# Substitutions in a minibinder against simian immunodeficiency virus Vpr

The target is protein Vpr from simian immunodeficiency virus.

Target sequence: MEQAPNDNGPQREPYTEWLLDILEEIKQEAVKHFPRPILQGVGNWVFTIYGDSWEGVQELIKILQRALFTHYRHGCIHSRIGS

Starting binder sequence: MSSSEKEALRRALAYLKASKNLLKSIIKIIARRVRNRSPEIQRQYRKFKKEQLAEIAELDEMIAEIEALL

Backbone model:
């Protein structure tokens, strides 16, 4: 006899794991724009703290956009990278 | 406008375009992952998407202003 294995029970896969997978994919996409481990680490902290809410996604976006701004200011980012 | 001012505007433009592209990518990433979730989660995503599209529209306005100066 085969059972219906499609979701371990309820249709909803664990919401927290689903949202954490989303945040991880967002982080991996953002890294393509900044090869900075620091940005990945900050994303992981938001990911850990806010993994079950849209507020966590919003915070990650704000952090990534601030990092983009710093990166494109050129002189400041270039200086820090070089040291 | 001086050469250094134009260069600063070009860097601001690059930031705005990168920020817009990041938001667009995030919207698409989540869209793929909410497809099979509950109606409540899909509703939460649509609210989130609406907020990000508004941000993208603001970025587009700033991009157009800077491109007009260059």
């Amino acid at each position: 006899m085969e059972q219906a294995p499609n979701d371990n029970g309820p249709q909803r896969e664990p919401y927290t794991e689903w949202l954490l997978d989303i945040l991880e994919e967002i982080k991996q996409e953002a890294v393509k724009h900044f090869p900075r481990p620091i940005l990945q680490g900050v994303g992981n902290w938001v990911f850990t703290i806010y993994g079950d809410s849209w507020e966590g996604v919003q915070e990650l976006i704000k952090i990534l956009q601030r990092a983009l701004f710093t990166h494109y200011r050129h002189g400041c980012i270039h200086s820090r990278i070089g040291s | 406008m001086s050469s250094s001012e134009k260069e600063a505007l070009r860097r601001a433009l690059a930031y705005l375009k990168a920020s817009k592209n990041l938001l667009k990518s995030i919207i698409k990433i989540i869209a793929r992952r909410v497809r099979n979730r509950s109606p409540e989660i899909q509703r939460q995503y649509r609210k989130f998407k609406k907020e990000q599209l508004a941000e993208i529209a603001e970025l587009d306005e700033m991009i157009a202003e800077i491109e007009a100066l260059l």

All structures and binding outcomes are computational predictions rather than measurements.

## 1. I30V and R33P

Together, I30V and R33P are predicted to diminish binding greatly. In the parent sequence, I30 contacts Vpr I22 and W54, while R33 lies against Vpr W18, D21 and I22, with a backbone hydrogen bond to W18 and a salt bridge to E25. The candidate cannot be placed reliably. Proline removes the charge and probably distorts the first helix, though its effect is not separated from that of valine.

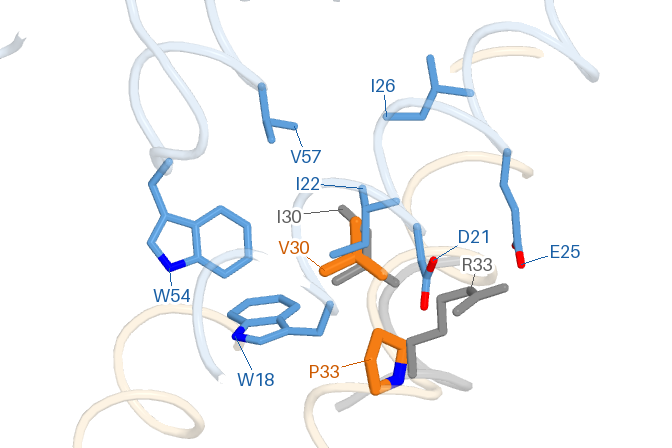
Binder substitutions R33P and I30V, with old side chains gray, new ones orange and Vpr residues, including W18, E25 and W54, blue. Only one of the repeated predictions is pictured each time, with dashes for its possible hydrogen bonds; some don't hold up in repeat predictions, and the text doesn't count them.

## 2. L22F and Q44K

L22F with Q44K leaves predicted binding about the same, and neither is retained. Binder L22 contacts Vpr A30, L64 and L68; the larger phenylalanine exchanges L68 for E29, H33 and Q65. In the binder's second helix, K44 stays against Vpr W54, losing glutamine's hydrogen bond but forming a salt bridge with Vpr E2. These gains and losses may offset one another.

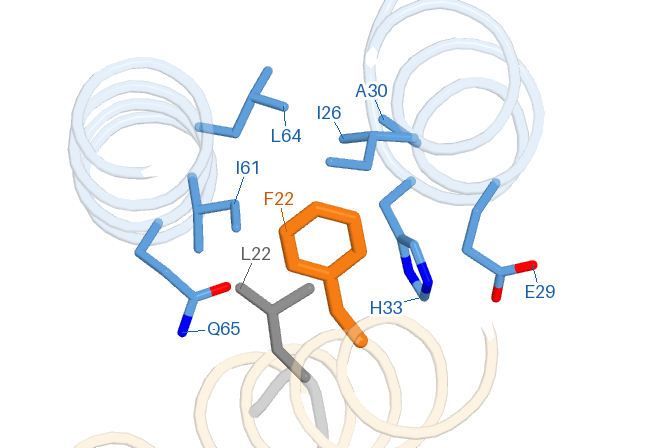
Binder L22F among Vpr E29, A30, H33, L64 and Q65.

## 3. Y15F and Q52N

The candidate carrying Y15F and Q52N is a poorer predicted binder than its parent. Without its hydroxyl, the binder's ring at position 15 keeps Vpr L68 but trades F69 and Y72 for F34 and L64. Binder A14 and A18 also lose Vpr Y72, while binder position 52 remains peripheral. Disengagement from this aromatic patch may explain the decline.

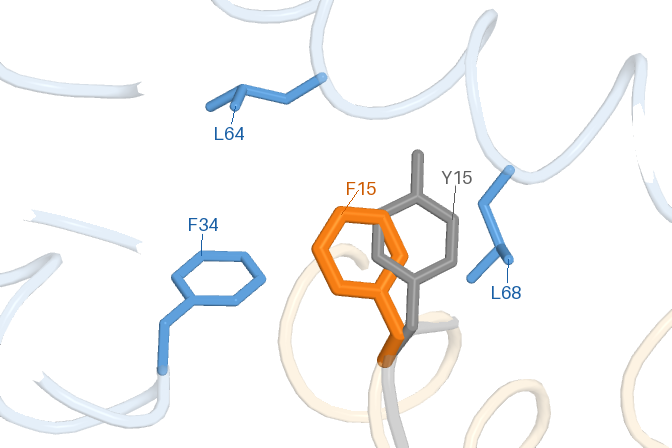
Binder Y15F with Vpr F34, L64 and L68, the old binder overlaid on the new pose.

## 4. S19N and I26W

S19N and I26W yield a far poorer predicted binder. In the parent sequence, S19 hydrogen-bonds to Vpr Q65, and binder I26 rests against Vpr I26 and I61. No dependable complex emerges for the candidate. Tryptophan may be too bulky for this central site, although disruption of the serine's hydrogen bond could also contribute.

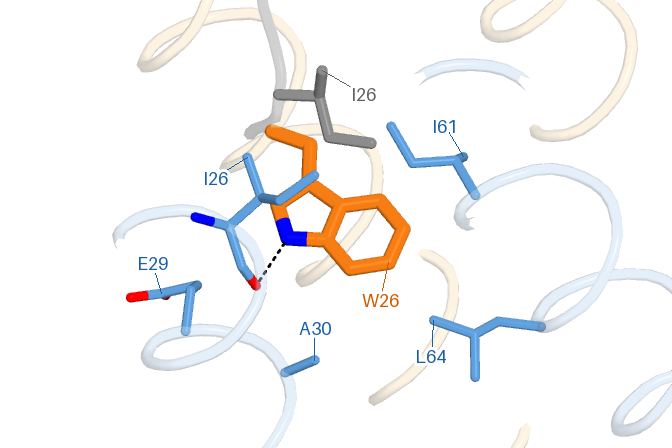
Binder I26W with Vpr I26, E29, A30, I61 and L64.

## 5. A14I and S25G

With A14I and S25G, predicted binding is essentially unchanged, so the parent sequence stands. Binder position 14 touches Vpr Y72 as either alanine or isoleucine, the added bulk finding no new partner. Glycine at binder position 25 gives up most of serine's contact with Vpr E29, suggesting that this contact is dispensable.

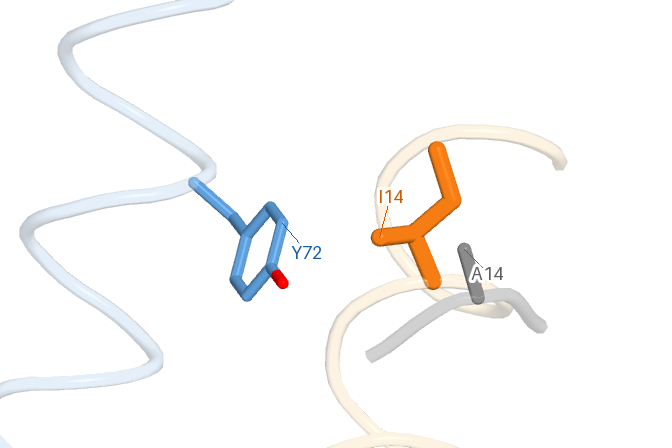
Binder A14I beside Vpr Y72.

## 6. Y15I and Q52H

Y15I and Q52H have no clear effect on predicted binding and are set aside. Binder I15 preserves tyrosine's contacts with Vpr L68 and Y72 and replaces F69 with H71, so an aliphatic side chain appears acceptable here. Binder H52, like the glutamine before it, only grazes Vpr I61.

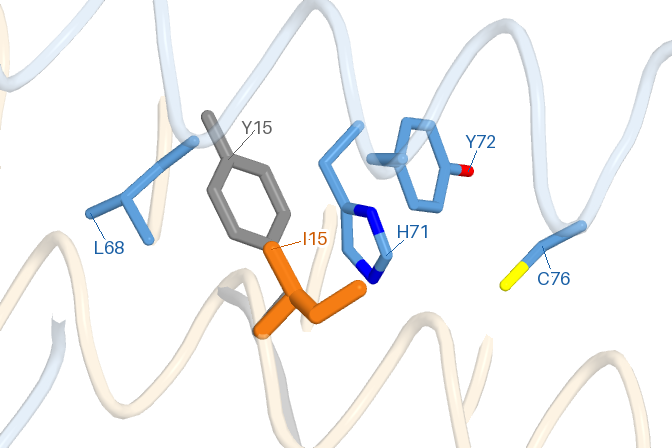
Binder Y15I with Vpr L68, H71, Y72 and C76, the old binder overlaid on the new pose.

## 7. Y15V and L22I

Combining Y15V with L22I is predicted to diminish binding. Binder V15 keeps tyrosine's partners, Vpr L68, F69 and Y72, whereas binder I22 leaves Vpr A30, L64 and L68 for H33 and F34. The β-branched isoleucine may fit leucine's hydrophobic site poorly, but the smaller surface of valine could also matter.

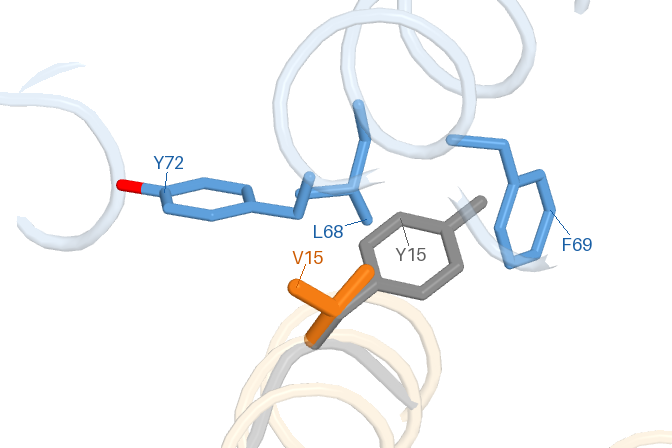
Binder Y15V with Vpr L68, F69 and Y72, the old binder overlaid on the new pose.

## 8. L23Y and S25L

L23Y and S25L make a poorer predicted binder. In the parent sequence, L23 brushes Vpr I61 and Q65, and S25 meets Vpr E29. Enlarging both could crowd the first helix against the target, but the candidate's placement is too uncertain to show this.

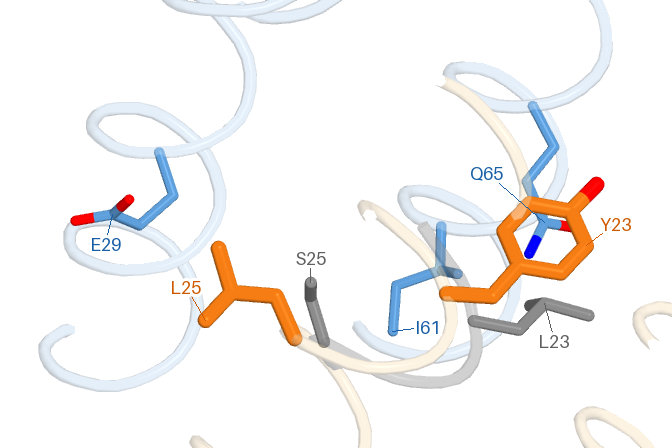
Binder L23Y and S25L with Vpr E29, I61 and Q65.

## 9. A18T and Q44K

A18T paired with Q44K is predicted to boost binding, and this candidate becomes the parent sequence. Binder A18 contacts Vpr L68 and Y72; threonine keeps L68 and meets H33 instead of Y72. Binder K44 remains against Vpr W54 without glutamine's hydrogen bond. Threonine's modest extra volume may suit the site, but although Q44K brings no net gain in candidate 2, neither substitution is tested alone.

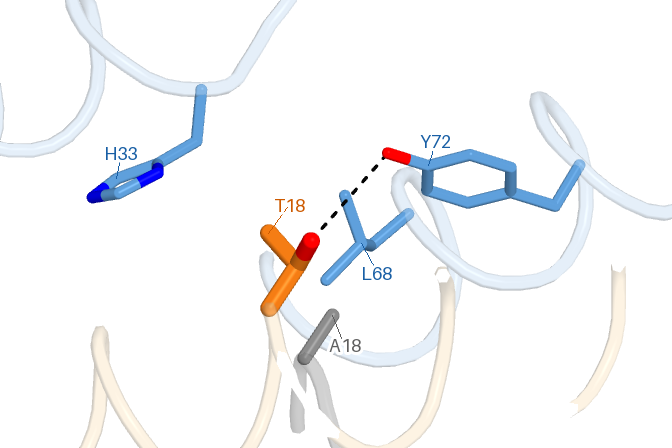
Binder A18T with Vpr H33, L68 and Y72.

## 10. L22F and S25G

Adding L22F and S25G gives a better predicted binder, and both are carried forward. In this parent, L22 contacts Vpr A30 and L64, a set that phenylalanine extends to Vpr I26, E29, F34 and Q65. Binder G25 forfeits serine's hydrogen bond to Vpr E29, which binder I26 now touches. Each substitution appears earlier in a neutral pair, so the gain may depend on glycine making room for the ring, or on the T18 and K44 background.

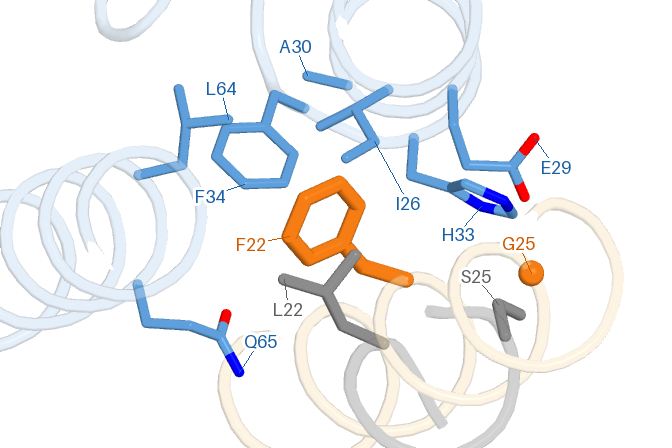
Binder L22F and S25G with Vpr I26, E29, A30, F34, L64 and Q65.

## 11. A8F and R37I

A8F and R37I are predicted to diminish binding relative to the new parent sequence. In the binder's loop, R37 forms a salt bridge with Vpr D7, hydrogen-bonds to the Vpr E13 backbone and touches Vpr W18. Isoleucine retains only the last contact. Binder F8 reaches Vpr G75 and S79, which apparently does not compensate for the lost polar interactions.

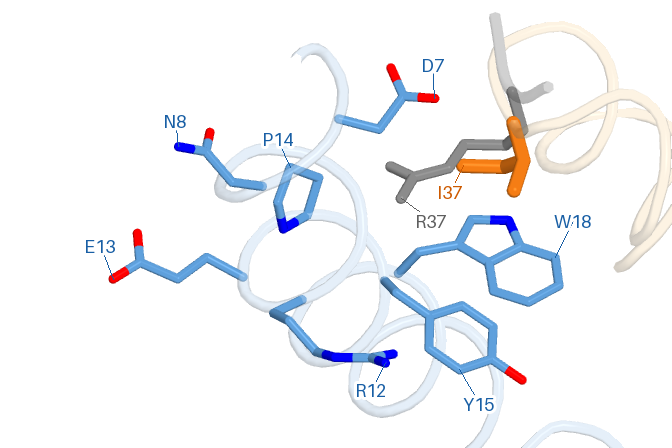
Binder R37I with Vpr D7, R12, E13 and W18.

## 12. T18I and R37N

The T18I and R37N candidate is a poorer predicted binder. Binder I18 adds Vpr F34, P35 and Y72 to threonine's partners. Binder N37 keeps Vpr W18 and makes a backbone hydrogen bond with Vpr R12, but lacks arginine's links to Vpr D7 and E13. Both replacements of R37 thus accompany a decline, suggesting that its charge and reach matter, though neither is isolated.

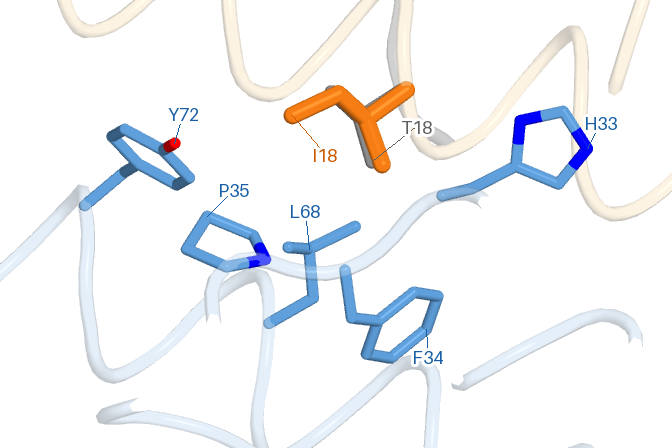
Binder T18I with Vpr H33, F34, P35, L68 and Y72.

## 13. I26K and F48L

After I26K and F48L, predicted binding stays roughly level, and the parent sequence is kept. Binder K26 still touches Vpr I26 but exchanges E29 and I61 for a hydrogen bond to Q65. Binder L48 holds Vpr W54 and trades I61 for Q58. The binder shifts on the target, perhaps letting the flexible lysine use its hydrocarbon stem while its amine finds a polar partner.

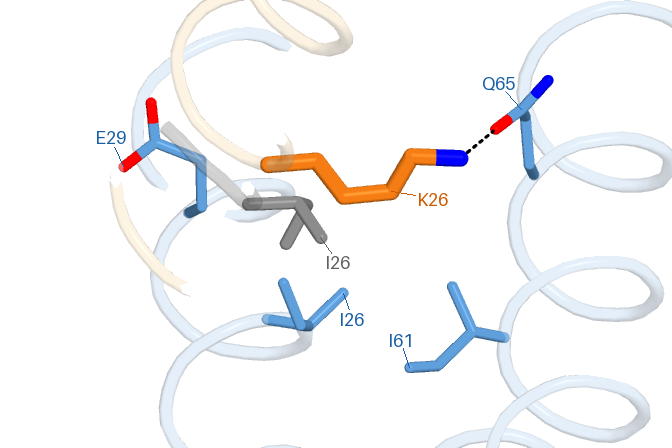
Binder I26K with Vpr I26, E29, I61 and Q65.

## 14. F22L and N36G

F22L and N36G make little difference to predicted binding and are not adopted. The restored leucine retains Vpr E29, A30, F34 and L64 but not I26 or Q65. In the binder's loop, G36 lacks asparagine's backbone hydrogen bond with Vpr R12. An aromatic ring at binder position 22 therefore seems inessential, which cautions against crediting phenylalanine alone for candidate 10.

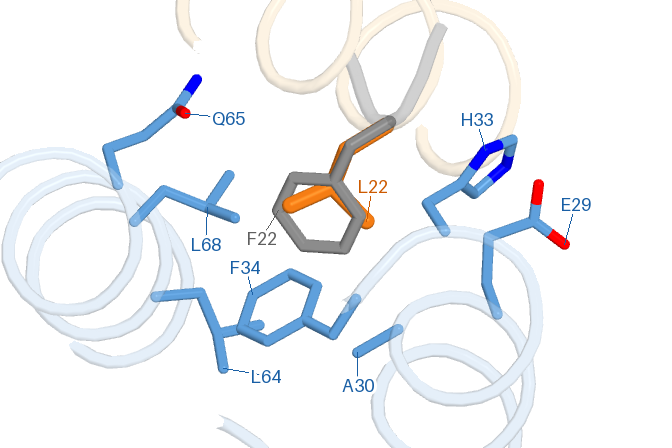
Binder F22L with Vpr E29, A30, F34 and L64.

## 15. R11N and K44G

R11N with K44G produces a comparable predicted binder, leaving the parent sequence in place. Binder position 11 moves from Vpr G75 to C76. Binder K44, which in this parent touches Vpr W54 and forms a salt bridge with E55, gives way to a glycine that scarcely reaches W54. That salt bridge appears to contribute little, unless N11 compensates.

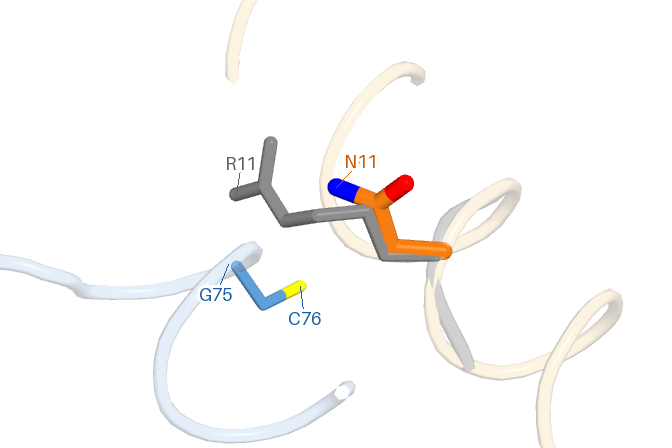
Binder R11N near Vpr G75 and C76.

## 16. R11Y and I26Y

Introducing R11Y and I26Y is predicted to diminish binding. Binder Y11 keeps Vpr G75 and adds C76, while binder Y26 keeps Vpr I26 and I61 but loses E29. In the second helix, binder K44 and F48 lose Vpr W54 and I61, respectively. As with tryptophan in candidate 4, a large ring at position 26 may disturb the surrounding fit.

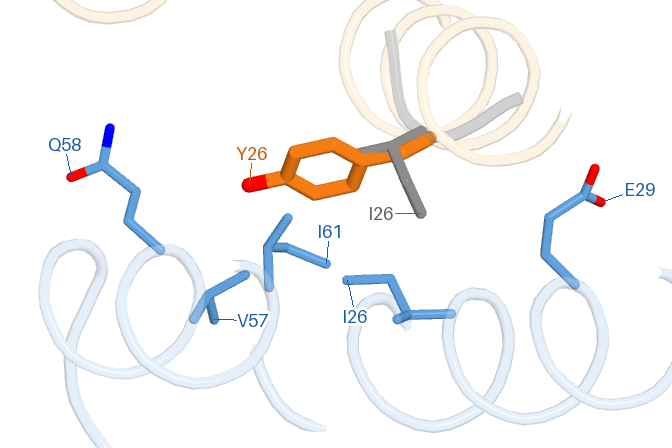
Binder I26Y with Vpr I26, E29, V57, Q58 and I61.

## 17. N36G and I66V

N36G and I66V are approximately neutral for predicted binding, and neither is kept. Here binder G36 preserves the backbone hydrogen bond with Vpr R12, so that bond does not seem to require asparagine. Near the binder's C-terminus, I66 only skims Vpr I81, and valine has no persistent partner.

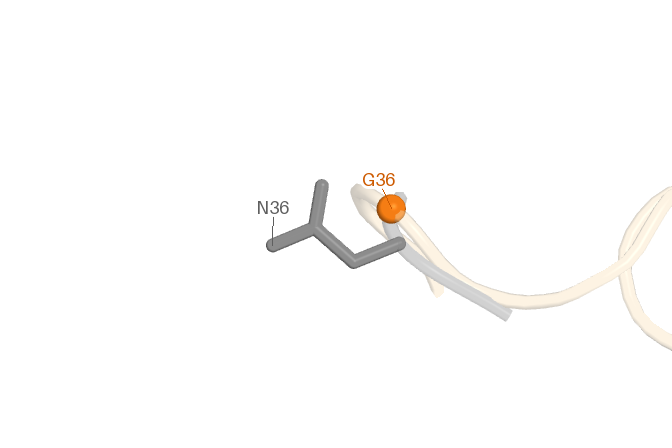
Binder N36G, with no Vpr residue near enough to be drawn.

## 18. V34S and I66T

V34S and I66T are predicted to boost binding, and both enter the parent sequence. Where binder V34 makes a nonpolar contact with Vpr W18, serine forms a hydrogen bond. Binder K44 also gains Vpr Y15 and W18, and binder I30 gains Vpr I22. Because T66 has no lasting contact with the target, serine is the likelier cause, although an indirect effect of threonine is not excluded.

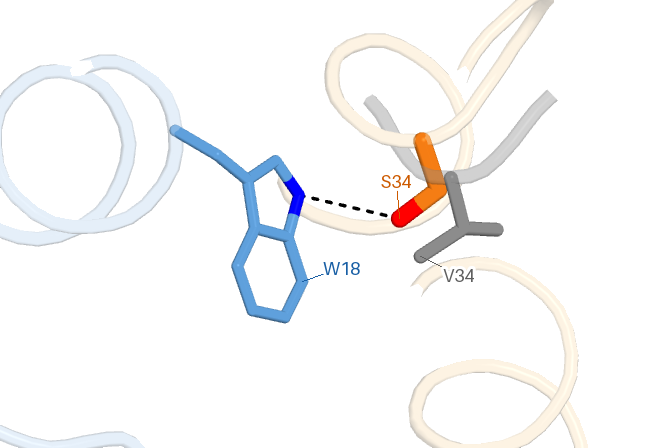
Binder V34S beside Vpr W18.

## 19. R11Y and Y15S

With R11Y and Y15S, predicted binding is much the same, and the parent sequence is retained. Binder S15 keeps Vpr F69 and Y72 but loses L68. Binder Y11 settles against Vpr Y72, which arginine only brushes. The new tyrosine may make up for the one removed a helical turn away.

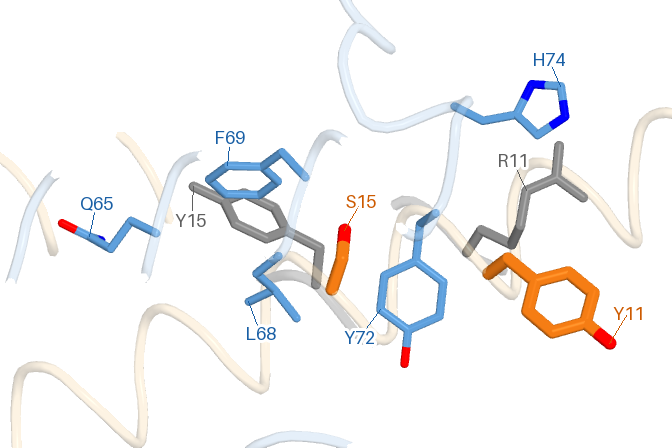
Binder Y15S and R11Y with Vpr L68, F69, Y72 and H74.

## Final design and interface preferences

Candidate 18 is the best design and a far better predicted binder than the starting sequence, with a confidently modelled interface. It carries A18T, L22F, S25G, V34S, Q44K and I66T.

Final binder sequence: MSSSEKEALRRALAYLKTSKNFLKGIIKIIARRSRNRSPEIQRKYRKFKKEQLAEIAELDEMIAETEALL

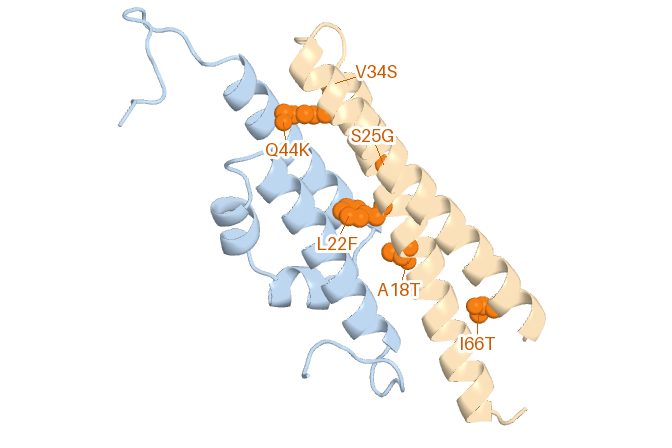
The final complex, with Vpr pale blue, the binder pale orange and side chains that differ from the start as orange spheres.

The predictions favor a largely hydrophobic face along the binder's first helix. At its center, phenylalanine or leucine at position 22 covers Vpr A30, F34 and L64, and isoleucines at 26, 29 and 30 meet Vpr I22, E25, I26, E29 and W54. Small residues suit the flanks: threonine at 18 against Vpr H33 and L68, serine at 19 bonded to Vpr Q65, and glycine at 25. Binder Y15 covers Vpr L68, F69 and Y72, although isoleucine and serine are tolerated there in particular pairs.

Toward the loop, the predictions favor polar side chains. Binder R32 and R33 pair with the acidic patch of Vpr D21 and E25, serine at 34 hydrogen-bonds to Vpr W18, and arginine appears worth keeping at 37, though it is not among the final model's main contacts. From the second helix, binder I41, K44 and F48 supply nonpolar surface to Vpr Y15, W18, W54 and I61.

With the caveat that all substitutions are evaluated in pairs, the predictions disfavor proline at binder position 33, large aromatics at 26, added bulk at 23 and 25 together, isoleucine at 22, phenylalanine at 15 and uncharged replacements for R37.